# Designing a nanobody against THEM4

The target is the acyl-coenzyme A thioesterase THEM4 from Bacillales: MDKLRKMLEGEENTFWEYLGCELITADANEAHIALEAKQHHTNVMGIVHGGVLTTLMDQAMGMVSMASRNMDSCVTTNLNVHFLSAMRQGRLEVKARIVHQAGRTITTQAEVRDSEGTLGCTATATFRVLRQQASDSGKA

The starting nanobody, numbered sequentially along its chain: QVQLQESGGGLVQAGGSLRLSCAASGNVRSIWLIGWYRQAPGKEREFVAGILLGLPLYADSVKGRFTISRDNAKNTVYLQMNSLKPEDTAVYYCAAKLDYGAPPYWGQGTQVTVSS

Predicted starting complex, target first:
Amino acid sequence: MDKLRKMLEGEENTFWEYLGCELITADANEAHIALEAKQHHTNVMGIVHGGVLTTLMDQAMGMVSMASRNMDSCVTTNLNVHFLSAMRQGRLEVKARIVHQAGRTITTQAEVRDSEGTLGCTATATFRVLRQQASDSGKA
Amino acid sequence: QVQLQESGGGLVQAGGSLRLSCAASGNVRSIWLIGWYRQAPGKEREFVAGILLGLPLYADSVKGRFTISRDNAKNTVYLQMNSLKPEDTAVYYCAAKLDYGAPPYWGQGTQVTVSS
């Protein structure tokens, strides 16, 4: 009963699953994700919320940063977003790539396009690579 | 919190095969990446293969020889290692991350030794 209740109530959904995102590819050069934007992703004017677009680009840029660095953890240290044209319900394609790397700093860029190929927004971000460390996984 | 338990390591001749298992327990629905790293003596721990949000990813050194898979019902990740080489000798660690910025949870490691 408890498992069924949690499944029906959605208590175990991640933010990724809640948004409805799909991961298409990720490697050391590029990350590509997609979202089928629905009414609940839009504001009262039918335009996809800037926060949704920002989240998609940050996640894609974070994935490519991690993938470029031995899958080590990376954290966002700066994010700049330009909203260029209104984006509406439908399929959104997000692509991120590495611009530059030096030391523990990774500079990335991302774009969001609709199914017609129209550029809706773009971003740049910096990430800092973290040293891996043990967690509470148990005995060594 | 996530706990990871590896199994399936051992000694094998070059060209042989092994299958590693990693059973995950705890908050497994929050796992962003689950997979395998390895560390040979005197070397840095390196990524081998993982499943990122359902997408299998592989290090270049193992592509075509290793296959990662997941059984969601058992919360278990498998690494099928074929065409093993002496260079694959290492301790293999299962790891899980809750997002790209989170520190990983590590298993204890399982030794894989490939003799020539």

All structures and binding changes here are a computational model's predictions, not observations.

## CDR3 and CDR2 contacts

The binder's Val28 has no steady contact, while its Tyr100 hydrogen-bonds to target Asp58, lies against Gln59, Gly62 and Phe127, and pairs backbones with Cys74. What does V28I+Y100F do to predicted binding? It improves it, and this mutant becomes the best design so far. Ile28 makes no steady contact either. Phe100 loses the Asp58 hydrogen bond, keeps its neighbours and adds Met66, suggesting that the ring matters more than the hydroxyl.

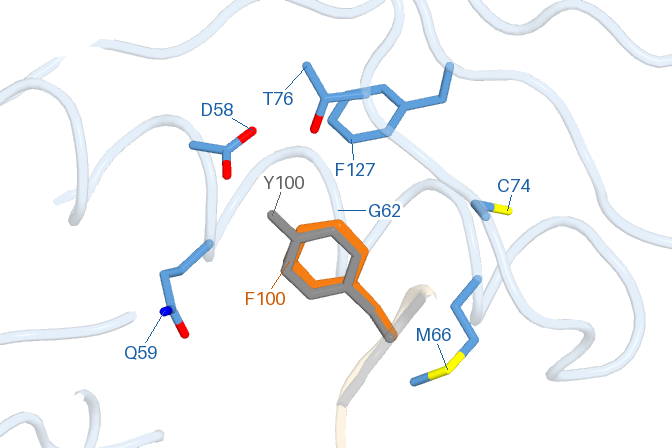
Y100F near target Asp58, Met66 and Phe127, with the old side chain gray, the new one orange and target residues blue. Only one of the repeated predictions is pictured each time, with dashes for its possible hydrogen bonds; only those that persist from model to model count as bonds in the text.

Binder Leu52 rests on target Leu23 and Met66, Leu57 rests on Met71, and Gly101 pairs backbones with Cys74. Is L52I+L57A+G101V worth keeping? No, predicted binding falls sharply. Ile52 and Ala57 only graze the target, and Val101 meets Val75 but loses the backbone pairing. Looser hydrophobic packing is a plausible cause.

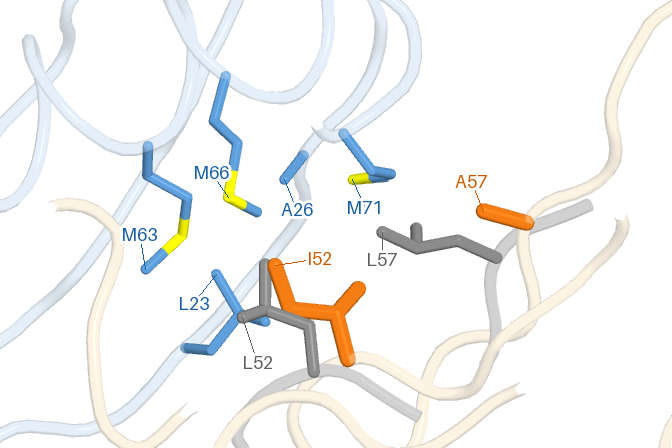
L52I and L57A beside target Leu23, Met66 and Met71.

Binder Ser30 brushes target Thr14, Leu52 covers Leu23 and Met66, and Leu53 covers Trp16 and Leu23. Should S30Y+L52P+L53K be avoided? Yes, modelled binding drops steeply. Tyr30 reaches Glu17 and Lys53 forms a salt bridge with it, but Pro52 touches only Met63, the pose shifts, and Gly101 loses its Cys74 pairing. The salt bridge apparently cannot offset the disturbed fit.

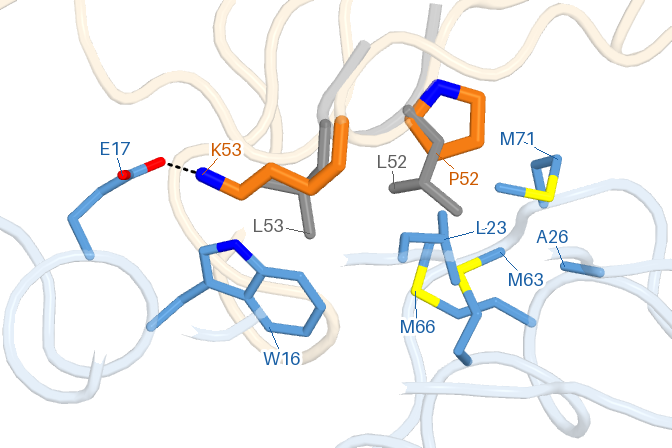
L53K and L52P near target Trp16, Glu17, Leu23 and Met63.

## Around Met63 and Met66

Binder Trp32 touches target Trp16, Gln59 and Met63, and Pro104 touches Gln132. Is W32F+P104A predicted to bind more strongly or more weakly? More strongly, so both replacements are carried forward. Phe32 settles on Met63 and Met66, while Ala104 only skims Gln132. Binder Tyr37 also gains packing against Met71, and Arg45 a hydrogen bond to Ala134. The smaller ring may suit the flexible methionines, though neither replacement is tested alone.

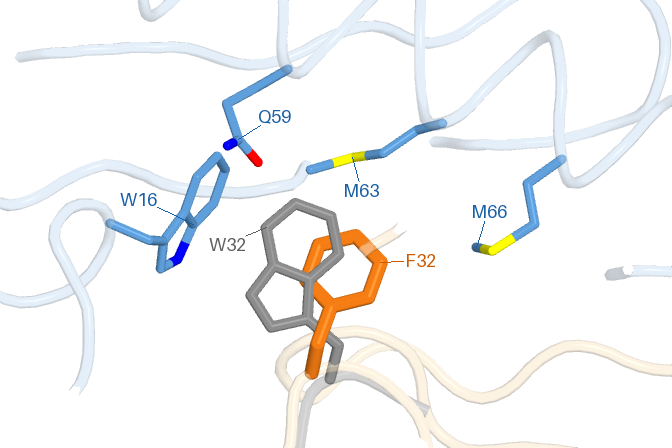
W32F among target Trp16, Gln59, Met63 and Met66.

Binder Leu52 still lies on target Leu23 and Met66, and Leu53 spans Trp16, Leu23 and Met63. How does L52Y+L53V fare? Computed binding is badly impaired. Tyr52 gains contacts, including a hydrogen bond to Met63's backbone, but Val53 no longer reaches Met63, and binder Phe32 and Tyr37 lose packing against Met66 and Met71. The bulky tyrosine may crowd out its neighbours.

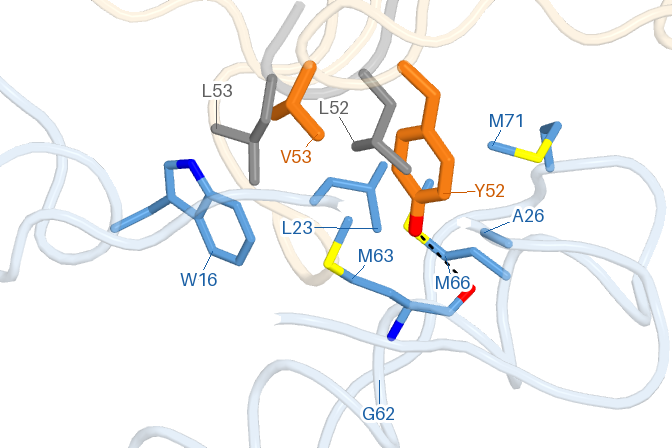
L52Y and L53V near target Trp16, Leu23, Met63 and Met66.

Binder Phe32 and Leu52 share target Met66, and also touch Met63 and Leu23 respectively. Would F32Y+L52I be worth adopting? No, predicted binding declines. Tyr32 adds Trp16, while Ile52 trades Met66 for Met63 and Met71. Isoleucine branches closer to the backbone than leucine and may fit less well.

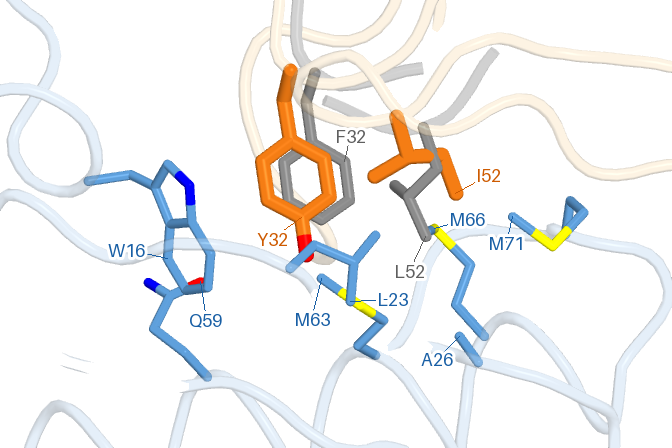
L52I and F32Y beside target Trp16, Leu23, Met63 and Met66.

## CDR1 and the neighbouring loops

Binder Arg29 lightly touches target Gly10, Asn13 and Glu17, and Ala102's backbone hydrogen-bonds to Ser73. Is R29Q+A102G one to avoid? Yes, predicted binding is far weaker, and the model cannot place the nanobody reliably. Removing a positive charge near Glu17 might matter, but such light contacts do not explain so large a loss.

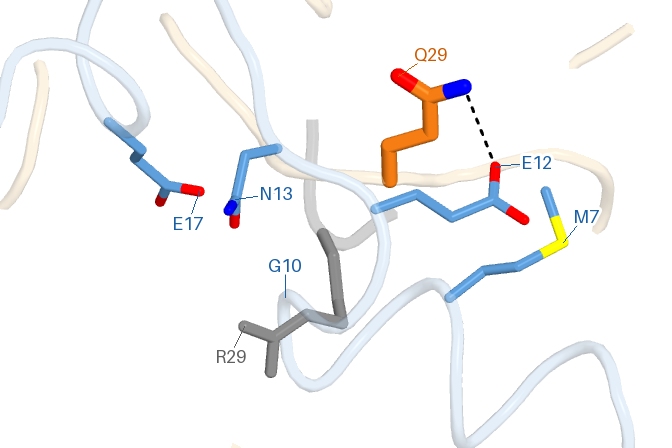
R29Q near target Gly10, Asn13 and Glu17.

Binder Leu53 covers target Trp16, Leu23 and Met63, while Asp99 just reaches Gln59. Does L53A+D99L make modelled binding stronger or weaker? Much weaker. Ala53 misses Met63, Leu99 finds no steady partner, and binder Phe32 and Leu52 both lose Met66. As with valine, a shorter side chain at 53 probably leaves this hydrophobic patch underfilled.

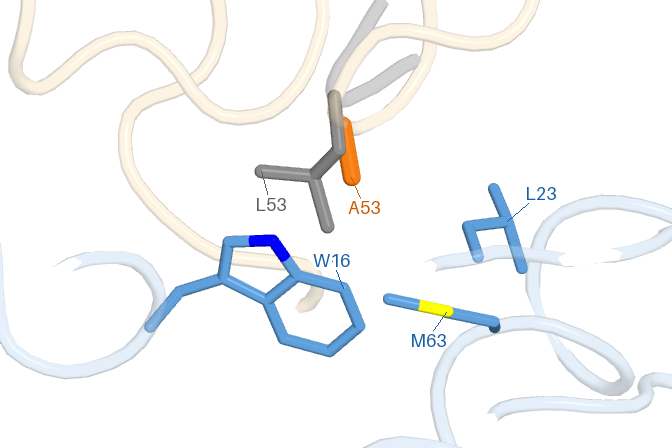
L53A facing target Trp16, Leu23 and Met63.

Binder Ile31 has no steady contact, Leu57 touches target Met71, and Ala102 bonds to Ser73. What comes of I31L+L57V+A102G? Predicted binding improves, making this the best design so far. Leu31 reaches Met7 and Leu8 on the target's N-terminal helix, and binder Gln3 meets Arg5. Val57 and Gly102 keep the old contacts, although binder Leu33 and Lys97 let go of Met71. The new helix packing is the likeliest benefit. Glycine's acceptance here also casts suspicion on R29Q in the earlier pair.

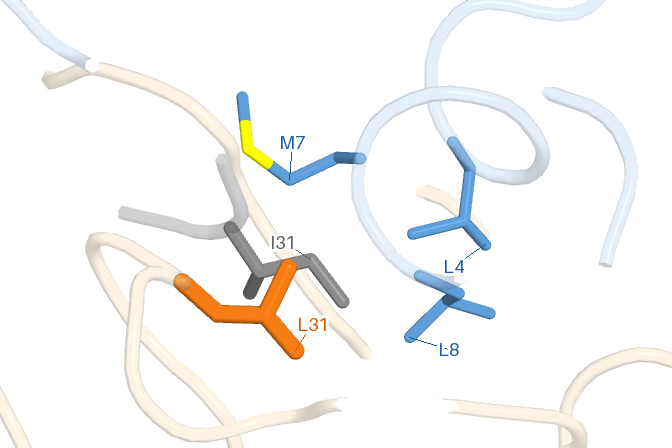
I31L beside target Leu4, Met7 and Leu8.

Binder Phe32 sits on target Met63 and Met66, and Leu55 on Leu23 and Thr25. Is there reason to keep F32Y+L55Y? Not especially: computed binding hardly changes, and the best design so far stands. Tyr32 exchanges Met63 for Trp16, Tyr55 retains only Leu23, and gains and losses elsewhere seem to cancel. With Tyr32 tolerated here, L52I looks the likelier burden in F32Y+L52I.

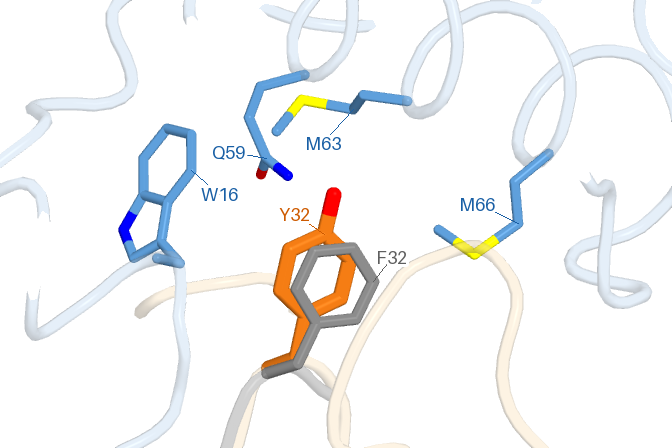
F32Y among target Trp16, Gln59, Met63 and Met66.

Binder Leu31 contacts target Met7 and Leu8, Leu98 contacts Lys3, Leu4 and Met7, and Pro103 skims Ser73 and Asp136. Should we steer clear of L31V+L98P+P103E? Yes, predicted binding drops heavily. Val31 only grazes the helix, Pro98 keeps just Leu4, and Glu103 has no steady contact. The binder's own Gln3 and Leu4 lose the helix too, which suggests that its nonpolar face needs the reach of the two replaced leucines.

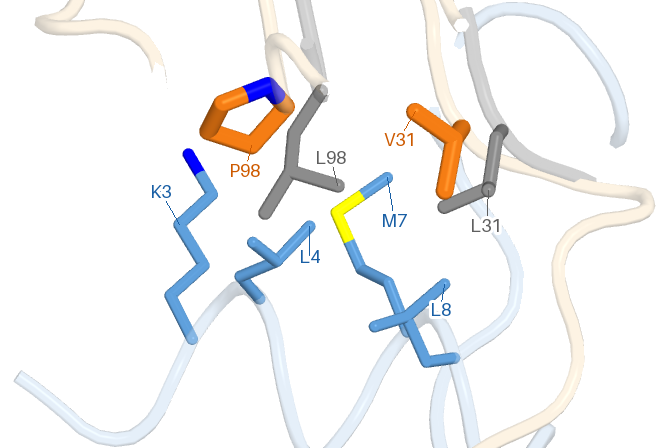
L98P and L31V along target Lys3, Leu4, Met7 and Leu8.

## The Cys74 and Leu23 strands

Binder Lys97 touches target Met66 and hydrogen-bonds to Ser73, Phe100 lies among Asp58, Gln59, Gly62 and Phe127, and Gly101 lightly contacts the stretch around Cys74. Is K97T+F100N+G101M stronger or weaker? Weaker, by prediction. Thr97 merely brushes Ser73, and Met101 meets Val75. Asn100 keeps the Cys74 backbone pairing and adds a hydrogen bond there, but loses the ring's packing, which polar bonds probably cannot replace.

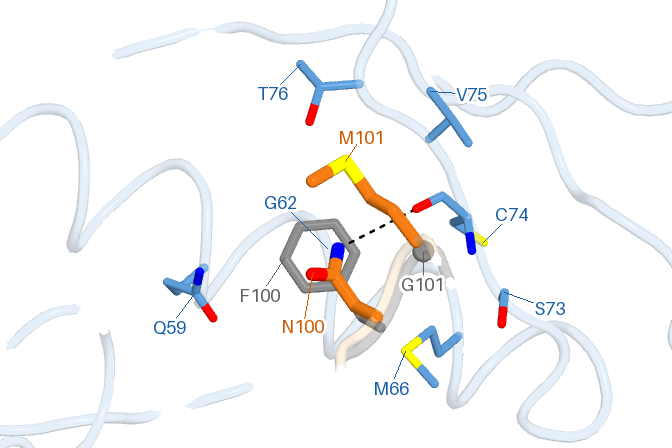
F100N and G101M near target Gly62, Cys74 and Val75.

Binder Leu55 rests on target Leu23 and Thr25, Val57 on Met71, and Phe100 in its site by Phe127. How does binding respond to L55F+V57Y+F100N? It is predicted to suffer greatly, with no dependable placement of the binder. Losing the ring at 100 may combine with crowding in CDR2, but there are no contacts to check this against.

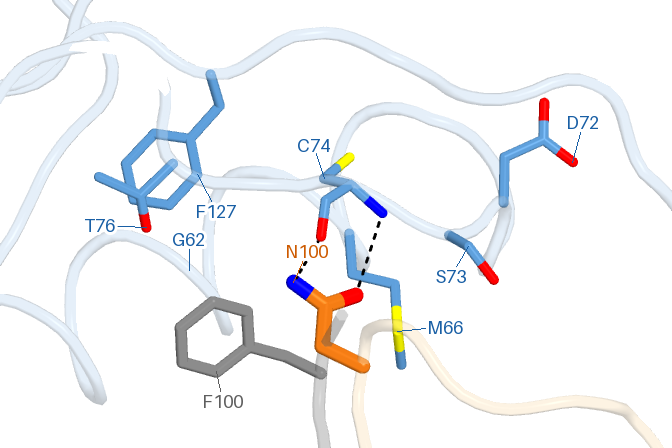
F100N near target Gly62, Cys74 and Phe127.

Binder Phe32 covers target Met63 and Met66, Phe100 adjoins Asp58, and Ala104 skims Gln132 and Ser137. Would F32L+F100D+A104V be worth having? No, predicted binding falls a long way, and the pose is uncertain. Two aromatic rings disappear, and Asp100 would put a negative charge near Asp58, where repulsion is plausible.

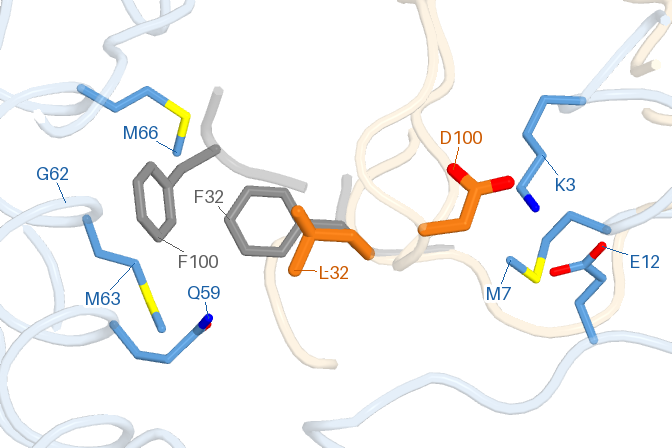
F100D and F32L, laid onto the earlier design's pose, near target Gln59, Gly62, Met63 and Met66.

Binder Leu55 touches target Leu23 and Thr25, Ala96 grazes Leu4, and Lys97 engages Met66 and Ser73. Is L55W+A96M+K97W best avoided? Yes, modelled binding is far poorer, and no trustworthy complex emerges. All three side chains grow, so crowding is possible. Since position 55 tolerated tyrosine, bulk at 96 or 97 may matter more.

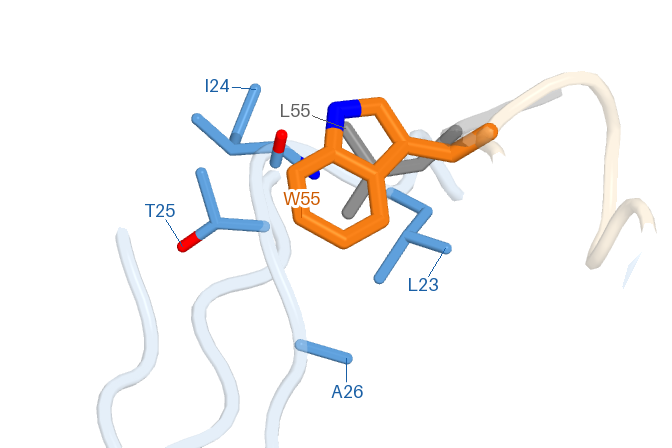
L55W beside target Leu23, Ile24, Thr25 and Ala26.

Binder Gly101 lightly touches target Ser73, Cys74, Val75 and Leu130, and Gly102's backbone bonds to Ser73. Does G101A+G102A strengthen or weaken binding? Neither: the prediction is about equal, and the glycines stay. Ala101 rests against Val75 and Ala102 preserves the bond, so there appears to be room for methyl groups but little reward.

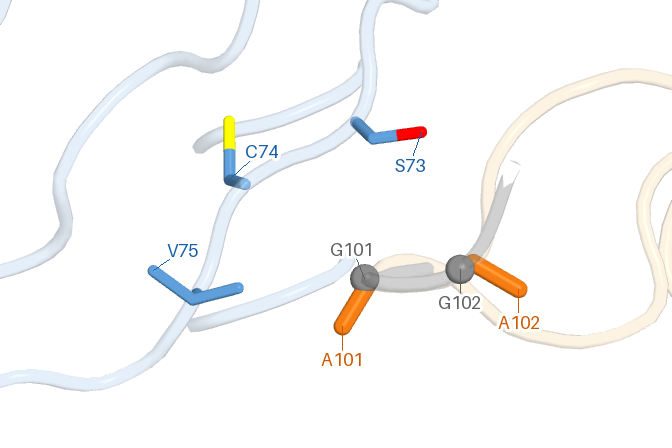
G101A and G102A alongside target Ser73, Cys74 and Val75.

## What this target wants

The best design overall carries V28I+I31L+W32F+L57V+Y100F+A102G+P104A and is predicted to bind far better than the start, with a confidently modelled interface.

Its sequence is: QVQLQESGGGLVQAGGSLRLSCAASGNIRSLFLIGWYRQAPGKEREFVAGILLGLPVYADSVKGRFTISRDNAKNTVYLQMNSLKPEDTAVYYCAAKLDFGGPAYWGQGTQVTVSS

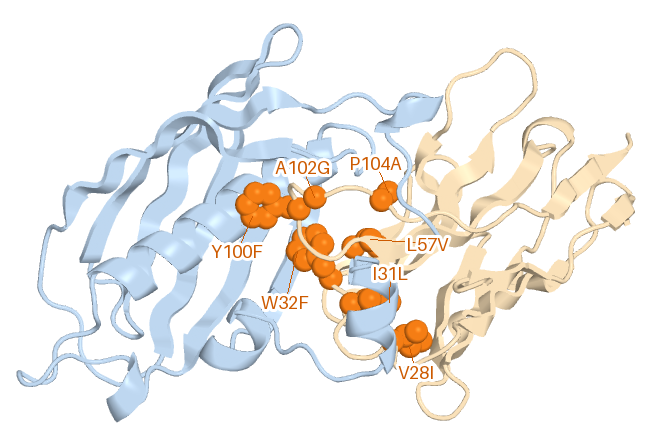
The final complex, with the target pale blue, the binder pale orange and side chains that differ from the start as orange spheres.

The predictions favor well-fitted hydrophobic side chains over extra contacts as such. Binder position 100 does best with an aromatic ring by target Gly62 and Phe127, its backbone paired with Cys74. Phenylalanine at 32 and leucines at 52 and 53 cover the patch formed by target Trp16, Leu23, Met63 and Met66, while leucines at 31 and 98 hold the N-terminal helix. Binder Tyr37, Arg45, Phe47 and Val57 meet the target's Asn70–Met71 loop, and Lys97 and a small residue at 102 bond to Ser73.

The predictions disfavor mutants that replace Leu52 or Leu53, shorten the helix-facing leucines, put asparagine or aspartate at 100, or add bulk at 96 and 97, and they suggest retaining Arg29. Because these replacements all came in combinations, each one's individual effect remains an inference.